The target was a PKD domain-containing protein from Hymenobacter ginkgonis, possibly a single domain of it, and the starting design was a nanobody (VHH).

Target sequence: TTSTTLVGSATDADGTISSYTWSQVSGPNTATFSSKTVAVPTISGLAVGNYIFSLVATDNLGLASQPAQVTVSVDQVGVS

Starting design: QVQLQESGGGLVQAGGSLRLSCAASGSISSFYEEGWYRQAPGKQRELVAAIDSGGNLDYANSVKGRFTISRDNAANTVYLQMNSLKPEDTAVYYCNVQFYLSPFELRIYWGQGTQVTVSS

Predicted starting complex, target first:
């Protein structure tokens, strides 16, 4: 299985970022996060297919950002 | 649209050497990480060696001191020099390339695999 690192950032929070929330929107299986609450988690268990992940950042006032999407595409290339 | 050309596998006697190559071509805008994985019959695919865009290296403990990963940036080719080969190194070796098309779009490609067989 394939693993990689996702890099999150906040784009519309009004203050200091207090937390992050990652989730998987879609994919051929459920990927494993090292943590769903950090800015830079490792994801593993990736099969061939297309994944969409979502990140929401929450500031110190409890205001959540708009969700940001990150796509990860895993392909097996053919005979060369 | 990304093509991977793996070469360099084959049959070799224990103690011998092989050099694997993985040449990448196609629409690659930014390199993130390349590496070699291997899978022996009945086992899970495992990392052997990886190199990232900053030149940081990662090796499986079982190959440290014997295998060396390197990259030719001009040729978009990653190499795995395998020395002091042992029968337990027998496996299908797969090239893996990871790159970003944009800050929010990561592409991960696997090669078709090349057989390495080490006889005693």
């Amino acid at each position: 299985t394939t693993s990689t690192t996702l890099v999150g950032s906040a784009t519309d929070a009004d203050g200091t970022i207090s937390s992050y929330t990652w989730s998987q929107v879609s994919g051929p299986n459920t990927a494993t996060f090292s943590s769903k609450t950090v800015a830079v988690p490792t994801i593993s268990g990736l099969a061939v297919g297309n994944y969409i992940f979502s990140l929401v950042a929450t500031d110190n006032l409890g205001l959540a950002s708009q969700p940001a999407q990150v796509t990860v595409s895993v392909d097996q290339v053919g005979v060369s | 649209q990304v093509q991977l050309q793996e070469s360099g596998g084959g049959l070799v006697q224990a103690g011998g050497s092989l050099r694997l190559s993985c040449a990448a071509s196609g629409s690659i805008s930014s390199f993130y990480e390349e590496g070699w994985y291997r899978q022996a019959p009945g086992k899970q695919r495992e990392l052997v060696a990886a190199i990232d865009s900053g030149g940081n290296l990662d090796y499986a403990n079982s190959v440290k001191g014997r295998f060396t990963i390197s990259r030719d940036n001009a040729a978009n080719t990653v190499y795995l020099q395998m020395n002091s080969l042992k029968p337990e190194d027998t496996a299908v070796y797969y090239c893996n390339v990871q790159f970003y098309l944009s800050p929010f779009e990561l592409r991960i490609y696997w090669g078709q695999g090349t057989q390495v067989t080490v006889s005693s």

Residues are numbered sequentially along each chain, not by an antibody scheme. All structures and outcomes here were computed, and none was measured.

The binder's CDR3 lay along a target strand. Binder residues Phe104, Leu106, Ile108 and framework Trp110 made backbone hydrogen bonds with target Thr71, Ser73, Asp75 and Val77, as in a β-sheet. The side chain of binder Ile108 rested against target Thr2, Thr4, Val72 and Val74, while binder Gln98 hydrogen-bonded to target Thr4 and the Ser3 backbone.

## Trial 1: CDR3 positions 104 and 107

Phe104Pro + Arg107Phe ranked lower than the starting design, which remained the incumbent. Proline touched target Val70 and still paired with the Thr71 backbone, but a further hydrogen bond to Thr71 disappeared, plausibly because proline has no amide hydrogen. Phe107 lay against target Ser73 without arginine's hydrogen bond. Either loss could have mattered.

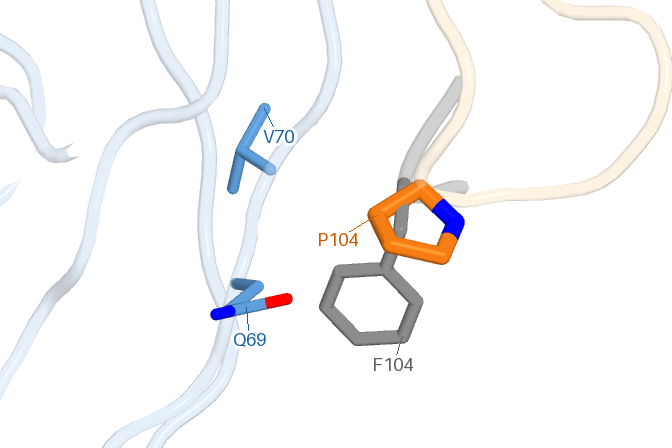
Phe104Pro near target Gln69 and Val70, with the old side chain gray, the new one orange and target residues blue. Dashes in these pictures mark polar contacts in a single prediction; the description keeps to bonds found in a majority of the models.

## Trial 2: CDR1 position 34 and CDR3 position 109

Glu34Trp + Tyr109Leu was a better predicted binder and became the incumbent. Neither residue at 34 touched the target consistently, and leucine covered target Asp75 and Val77 as tyrosine had. Elsewhere, binder Tyr32 gained a hydrogen bond to target Thr5, and binder Arg107 traded packing on Ser73 for a salt bridge with Asp75. The benefit may therefore have been indirect.

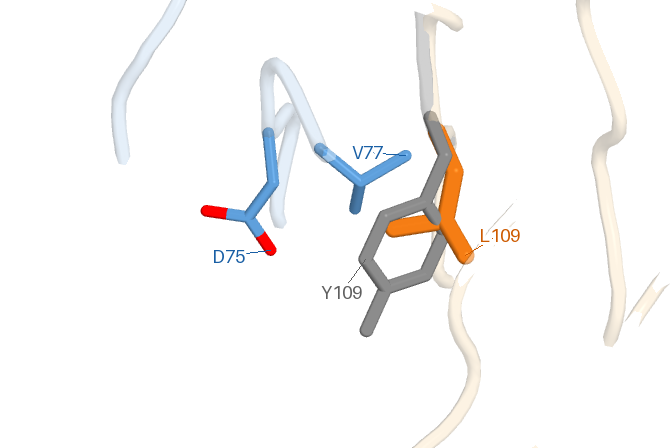
Tyr109Leu beside target Asp75 and Val77.

## Trial 3: CDR3 positions 105 and 107

With Glu105Ser + Arg107Tyr, computed binding was essentially unchanged, and the incumbent stayed. Both residues at 105 only grazed target Thr71. Tyrosine replaced the Asp75 salt bridge with a hydrogen bond and lay across target Ser73 and Asp75, perhaps compensating for the lost charge.

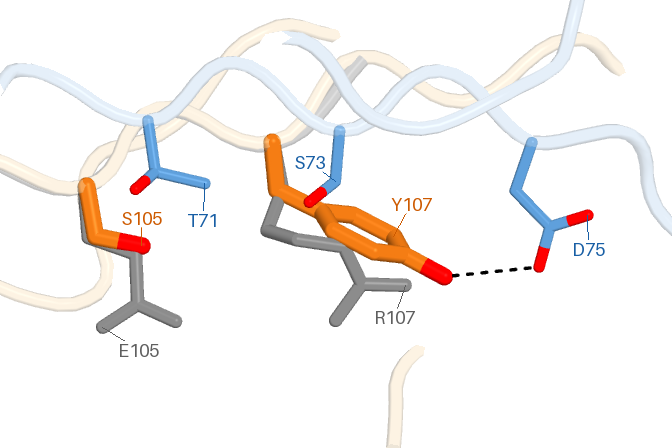
Arg107Tyr and Glu105Ser with target Thr71, Ser73 and Asp75.

## Trial 4: CDR3 positions 106 and 108

The modelled interaction got weaker with Leu106Asn + Ile108Leu, and the pair was dropped. Backbone pairing survived, but Asn106 lost leucine's contact with target Thr4, and Leu108 lost isoleucine's contact with Val72. Thinner nonpolar packing was a plausible cause, though the replacements were not tested apart.

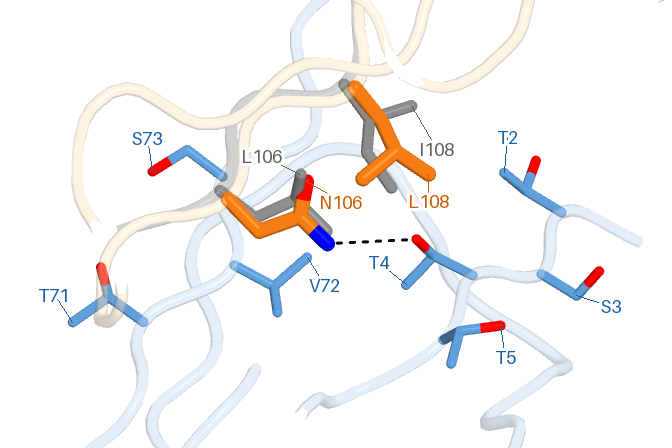
Ile108Leu and Leu106Asn among target Thr2 to Thr5 and Thr71 to Ser73.

## Trial 5: CDR3 positions 98, 100 and 108

Gln98Lys + Tyr100Ala + Ile108His ranked far lower and was discarded. The variant could not be placed reliably on the target, so its contacts were unknown. In the incumbent, Tyr100 had only brushed target Thr5 and Val7, whereas Gln98 supplied hydrogen bonds and Ile108 broad packing. A charge at 98 or a polar ring at 108 may have disrupted these.

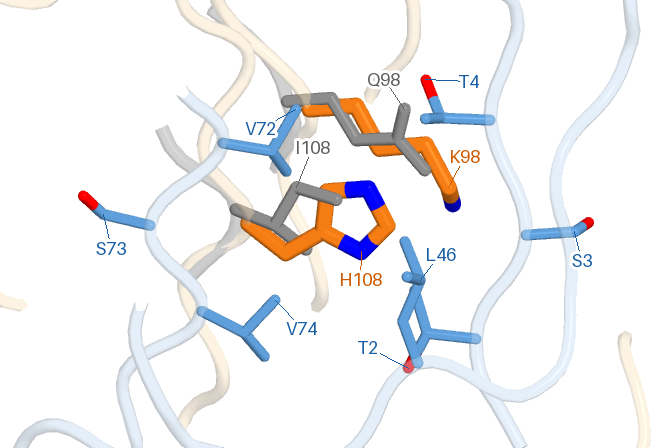
Ile108His and Gln98Lys laid onto the earlier design's pose, near target Thr2 to Thr4, Leu46 and Val72 to Val74.

## Trial 6: CDR1 position 32 and CDR3 position 109

Tyr32Leu + Leu109Tyr ranked level with the incumbent and was not kept. Leu32 gave up the hydrogen bond to target Thr5, and the restored Tyr109 covered Asp75 and Val77. Binder Arg107 moved from target Asp75 back to Ser73, while framework Leu4 gained backbone pairing with Val77. Leucine thus seemed not to be essential at 109.

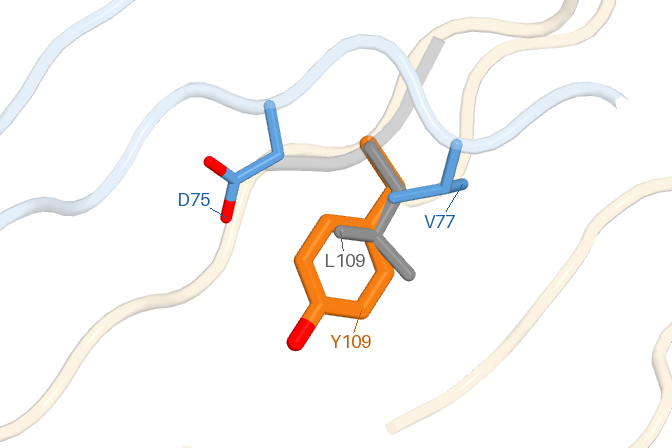
Leu109Tyr beside target Asp75 and Val77.

## Trial 7: CDR3 positions 105 and 106

Glu105Asp + Leu106Lys left computed binding about where it was, so the incumbent stood. Asp105 stayed at the margin of target Thr71. Lysine kept the backbone pairing and exchanged leucine's packing for hydrogen bonds to target Thr4 and the Thr5 backbone. These may have offset the loss of binder Tyr32's hydrogen bond and Arg107's salt bridge.

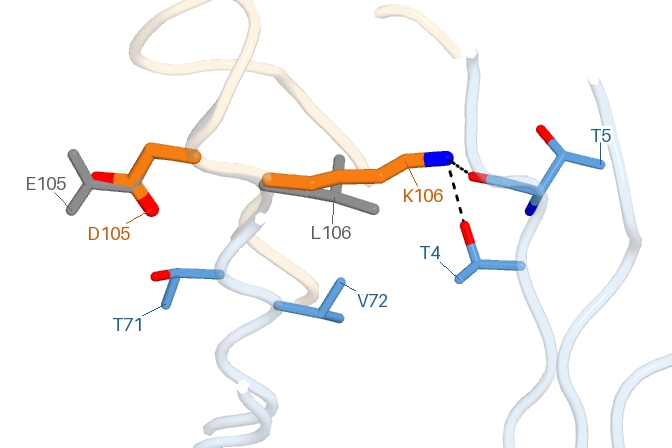
Leu106Lys and Glu105Asp with target Thr4, Thr5, Thr71 and Val72.

## Trial 8: CDR3 positions 104 and 106

Neither a better nor a poorer predicted binder, Phe104Leu + Leu106Ile was set aside. Position 104 still bonded to target Thr71 through its backbone, suggesting that the aromatic ring was dispensable. Ile106 lost contact with target Thr4 but held Val72 and the strand pairing.

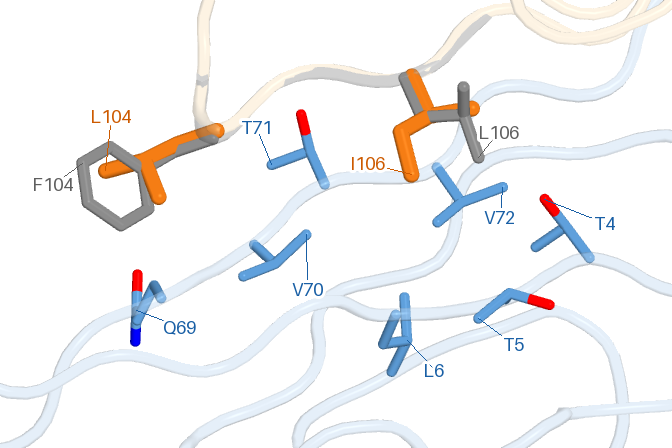
Leu106Ile and Phe104Leu near target Thr4 to Leu6 and Gln69 to Val72.

## Trial 9: CDR3 positions 106 and 107

The modelled interaction held steady with Leu106Gln + Arg107Gln, which was not carried forward. Gln106 lost packing on target Thr4 but still touched Val72, and it hydrogen-bonded to the Thr5 backbone. Gln107 made a neutral hydrogen bond to target Asp75 in place of the salt bridge. Long, uncharged polar side chains apparently fitted both sites.

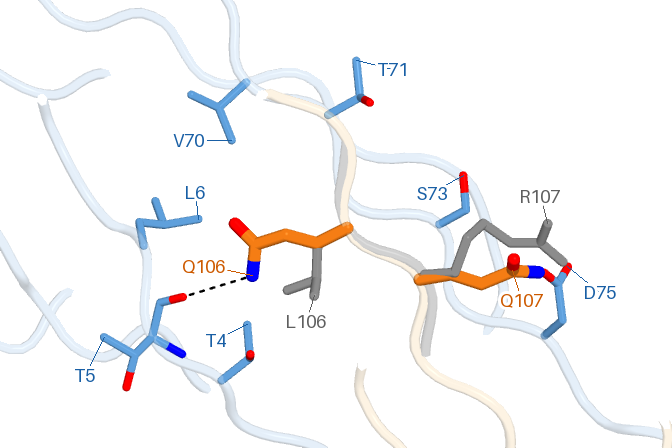
Leu106Gln and Arg107Gln near target Thr4 to Leu6, Val70, Thr71, Ser73 and Asp75.

## Trial 10: CDR1 position 32 and CDR3 position 106

Tyr32Arg + Leu106Met ranked about the same, leaving the incumbent in place. Arginine preserved the hydrogen bond to target Thr5 and added packing against Thr4 and Thr5. Methionine retained Thr4 and the backbone pairing but lost Val72, so gains and losses may have cancelled.

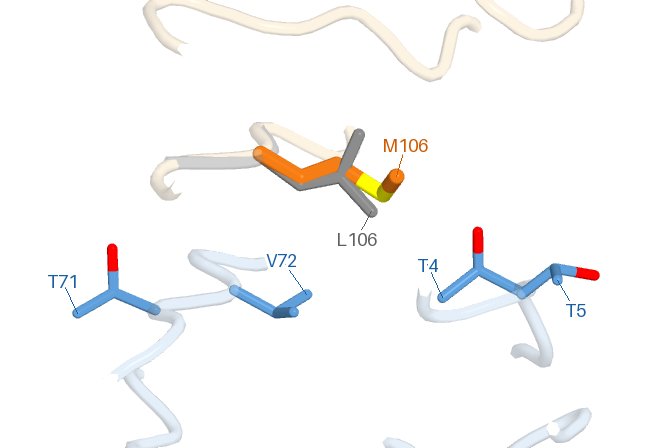
Leu106Met with target Thr4, Thr5, Thr71 and Val72.

## Trial 11: CDR1 position 32 and CDR3 position 104

Computed binding scarcely moved with Tyr32Ile + Phe104Tyr, and the pair was not adopted. Isoleucine had no hydroxyl to offer target Thr5 and made no lasting contact, while Tyr104 simply maintained the backbone bond to Thr71. As in trial 6, the hydrogen bond from position 32 appeared expendable.

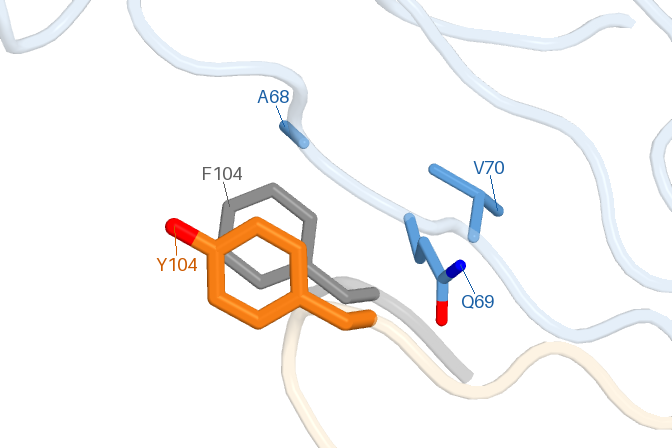
Phe104Tyr near target Ala68, Gln69 and Val70.

## Trial 12: CDR1 position 32 and CDR3 positions 104 and 106

Tyr32Ile + Phe104Arg + Leu106Ile ranked higher and became the incumbent. Ile32 again left target Thr5, and Ile106 kept Val72 but not Thr4. Arg104 preserved the Thr71 backbone bond and added packing on target Val70, while binder Leu109 gained contact with Gln76. Both isoleucines had appeared in neutral trials, which hinted at a role for arginine, but it was never tested alone and its Val70 contact did not persist in later models.

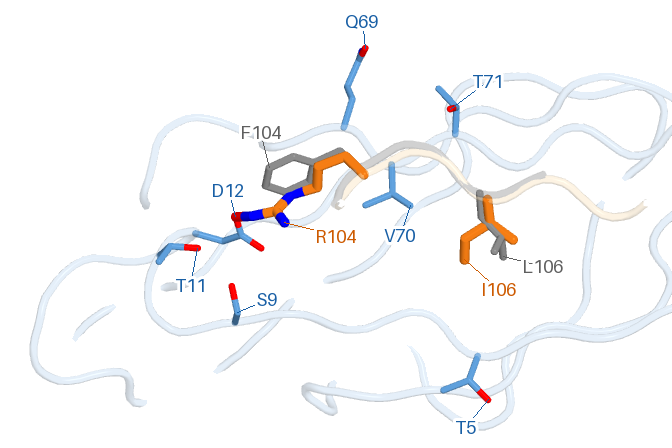
Leu106Ile and Phe104Arg near target Thr5, Ser9, Thr11, Asp12 and Gln69 to Thr71.

## Trial 13: CDR1 position 31 and CDR3 position 107

Computed binding went up with Phe31Leu + Arg107Ser, and both replacements were carried forward. Position 31 had no persistent target contact before or after. Serine abandoned the salt bridge with target Asp75 and only grazed Ser73. Framework Gln3 gained a hydrogen bond to the target Gly78 backbone, while binder Leu109 lost Gln76. The contacts did not clearly explain the gain.

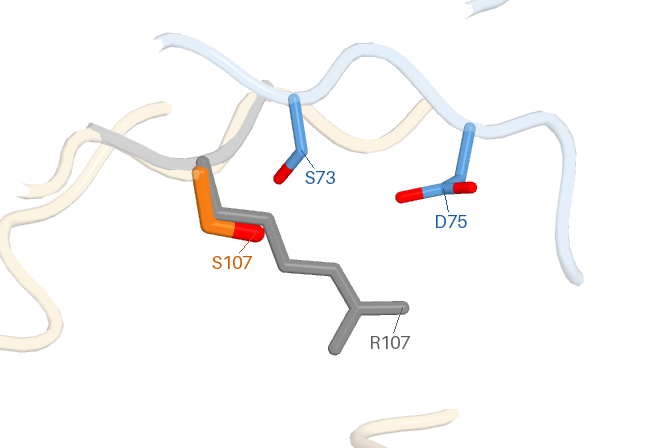
Arg107Ser beside target Ser73 and Asp75.

## Trial 14: CDR3 positions 104 and 106

Arg104Lys + Ile106Ser was a poorer predicted binder, so the incumbent remained. Lysine kept the positive charge and the backbone bond to target Thr71. Ser106 added a hydrogen bond to target Ser73 through its backbone but no longer touched Val72. Serine may have been too short either to pack there or to reach Thr4 and Thr5 as lysine had in trial 7.

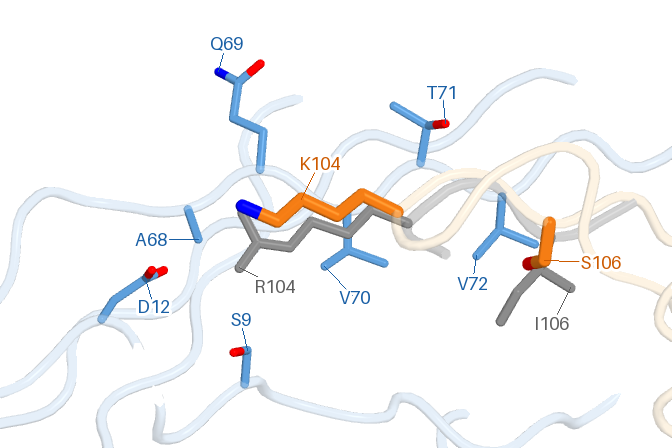
Ile106Ser and Arg104Lys near target Ser9, Asp12 and Ala68 to Val72.

## Trial 15: CDR3 positions 98 and 105

Gln98Tyr + Glu105His weakened the modelled interaction and was rejected. Tyrosine lay against target Thr4 but lost glutamine's hydrogen bonds to Thr4 and the Ser3 backbone. Histidine gained packing on target Thr71 and Ser73 and a hydrogen bond to Ser73, while binder Ile106 lost Val72. The new contacts apparently did not make up for the losses.

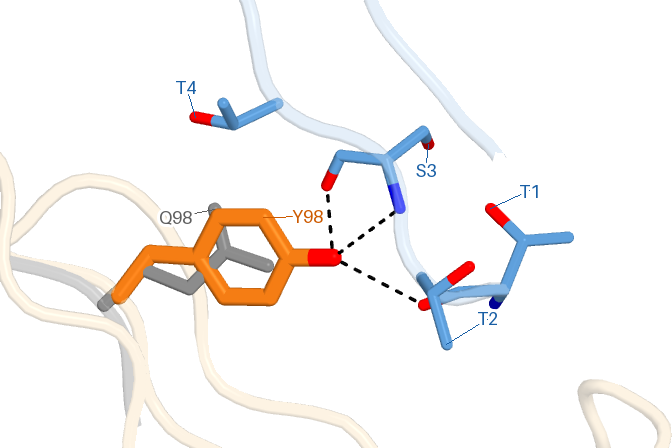
Gln98Tyr beside target Thr1, Thr2, Ser3 and Thr4.

## Trial 16: CDR3 positions 100, 107 and 108

Computed binding went down with Tyr100Gly + Ser107Arg + Ile108Leu, and the incumbent was retained. Glycine removed a faint contact with target Val7, and arginine restored the Asp75 salt bridge. Leu108 lost target Thr2 and, as in trial 4, Val72. Framework Trp110 and Gln3 also lost their hydrogen bonds to target Thr2 and Gly78, although binder Tyr37 gained one to Thr2. Poorer packing at 108 was again a possible cause.

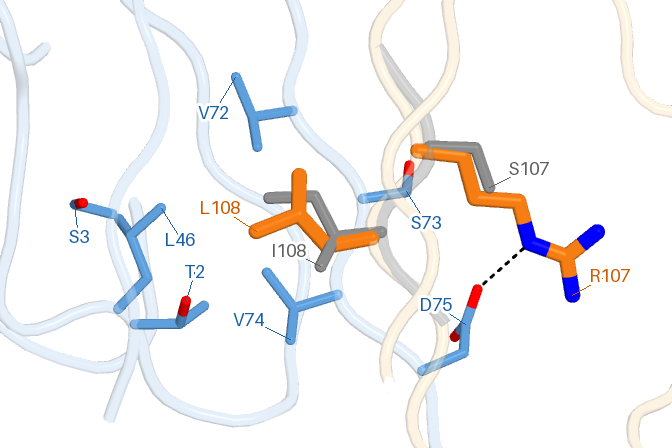
Ile108Leu and Ser107Arg with target Thr2, Ser3, Leu46 and Val72 to Asp75.

## The final design

The best design came from trial 13 and carried Phe31Leu + Tyr32Ile + Glu34Trp + Phe104Arg + Leu106Ile + Arg107Ser + Tyr109Leu. It ranked far higher than the start, with a confidently predicted interface.

Final sequence: QVQLQESGGGLVQAGGSLRLSCAASGSISSLIEWGWYRQAPGKQRELVAAIDSGGNLDYANSVKGRFTISRDNAANTVYLQMNSLKPEDTAVYYCNVQFYLSPREISILWGQGTQVTVSS

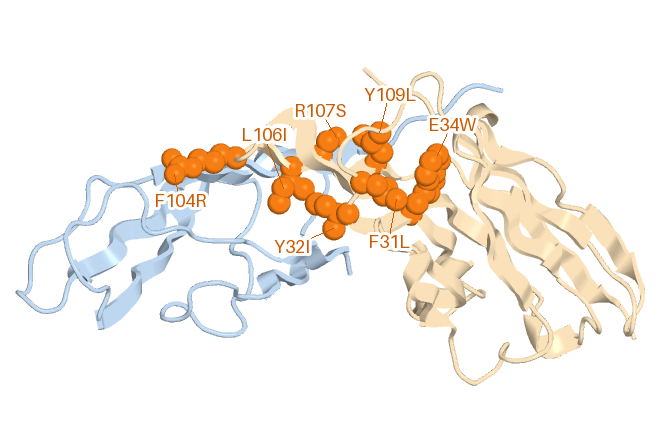
The whole final complex, with the target pale blue, the binder pale orange and side chains that differ from the start as orange spheres.

The predictions favored backbone pairing from binder positions 104, 106, 108 and 110 along target Thr71 to Val77, with framework Gln1, Gln3, Leu4 and Gln112 extending the interface toward target Val79. They also favored keeping Ile108 in its patch of target threonines and valines, and Gln98 as a hydrogen-bond partner for Ser3 and Thr4. Every variant that replaced either ranked lower, though always alongside other replacements. Trp110, never varied, packed against target Thr2 and Gln76.

Position 106 accepted branched nonpolar or long polar side chains, with isoleucine in the best design, while the short polar serine and asparagine appeared only in poorer predicted binders. Position 104 tolerated several side chains, with arginine in the best design and proline a residue to avoid. Leucine or tyrosine suited 109, and serine sufficed at 107. The models gave little reason to pursue a salt bridge to target Asp75 or a hydrogen bond from CDR1, especially at the expense of strand pairing and the packing beside it.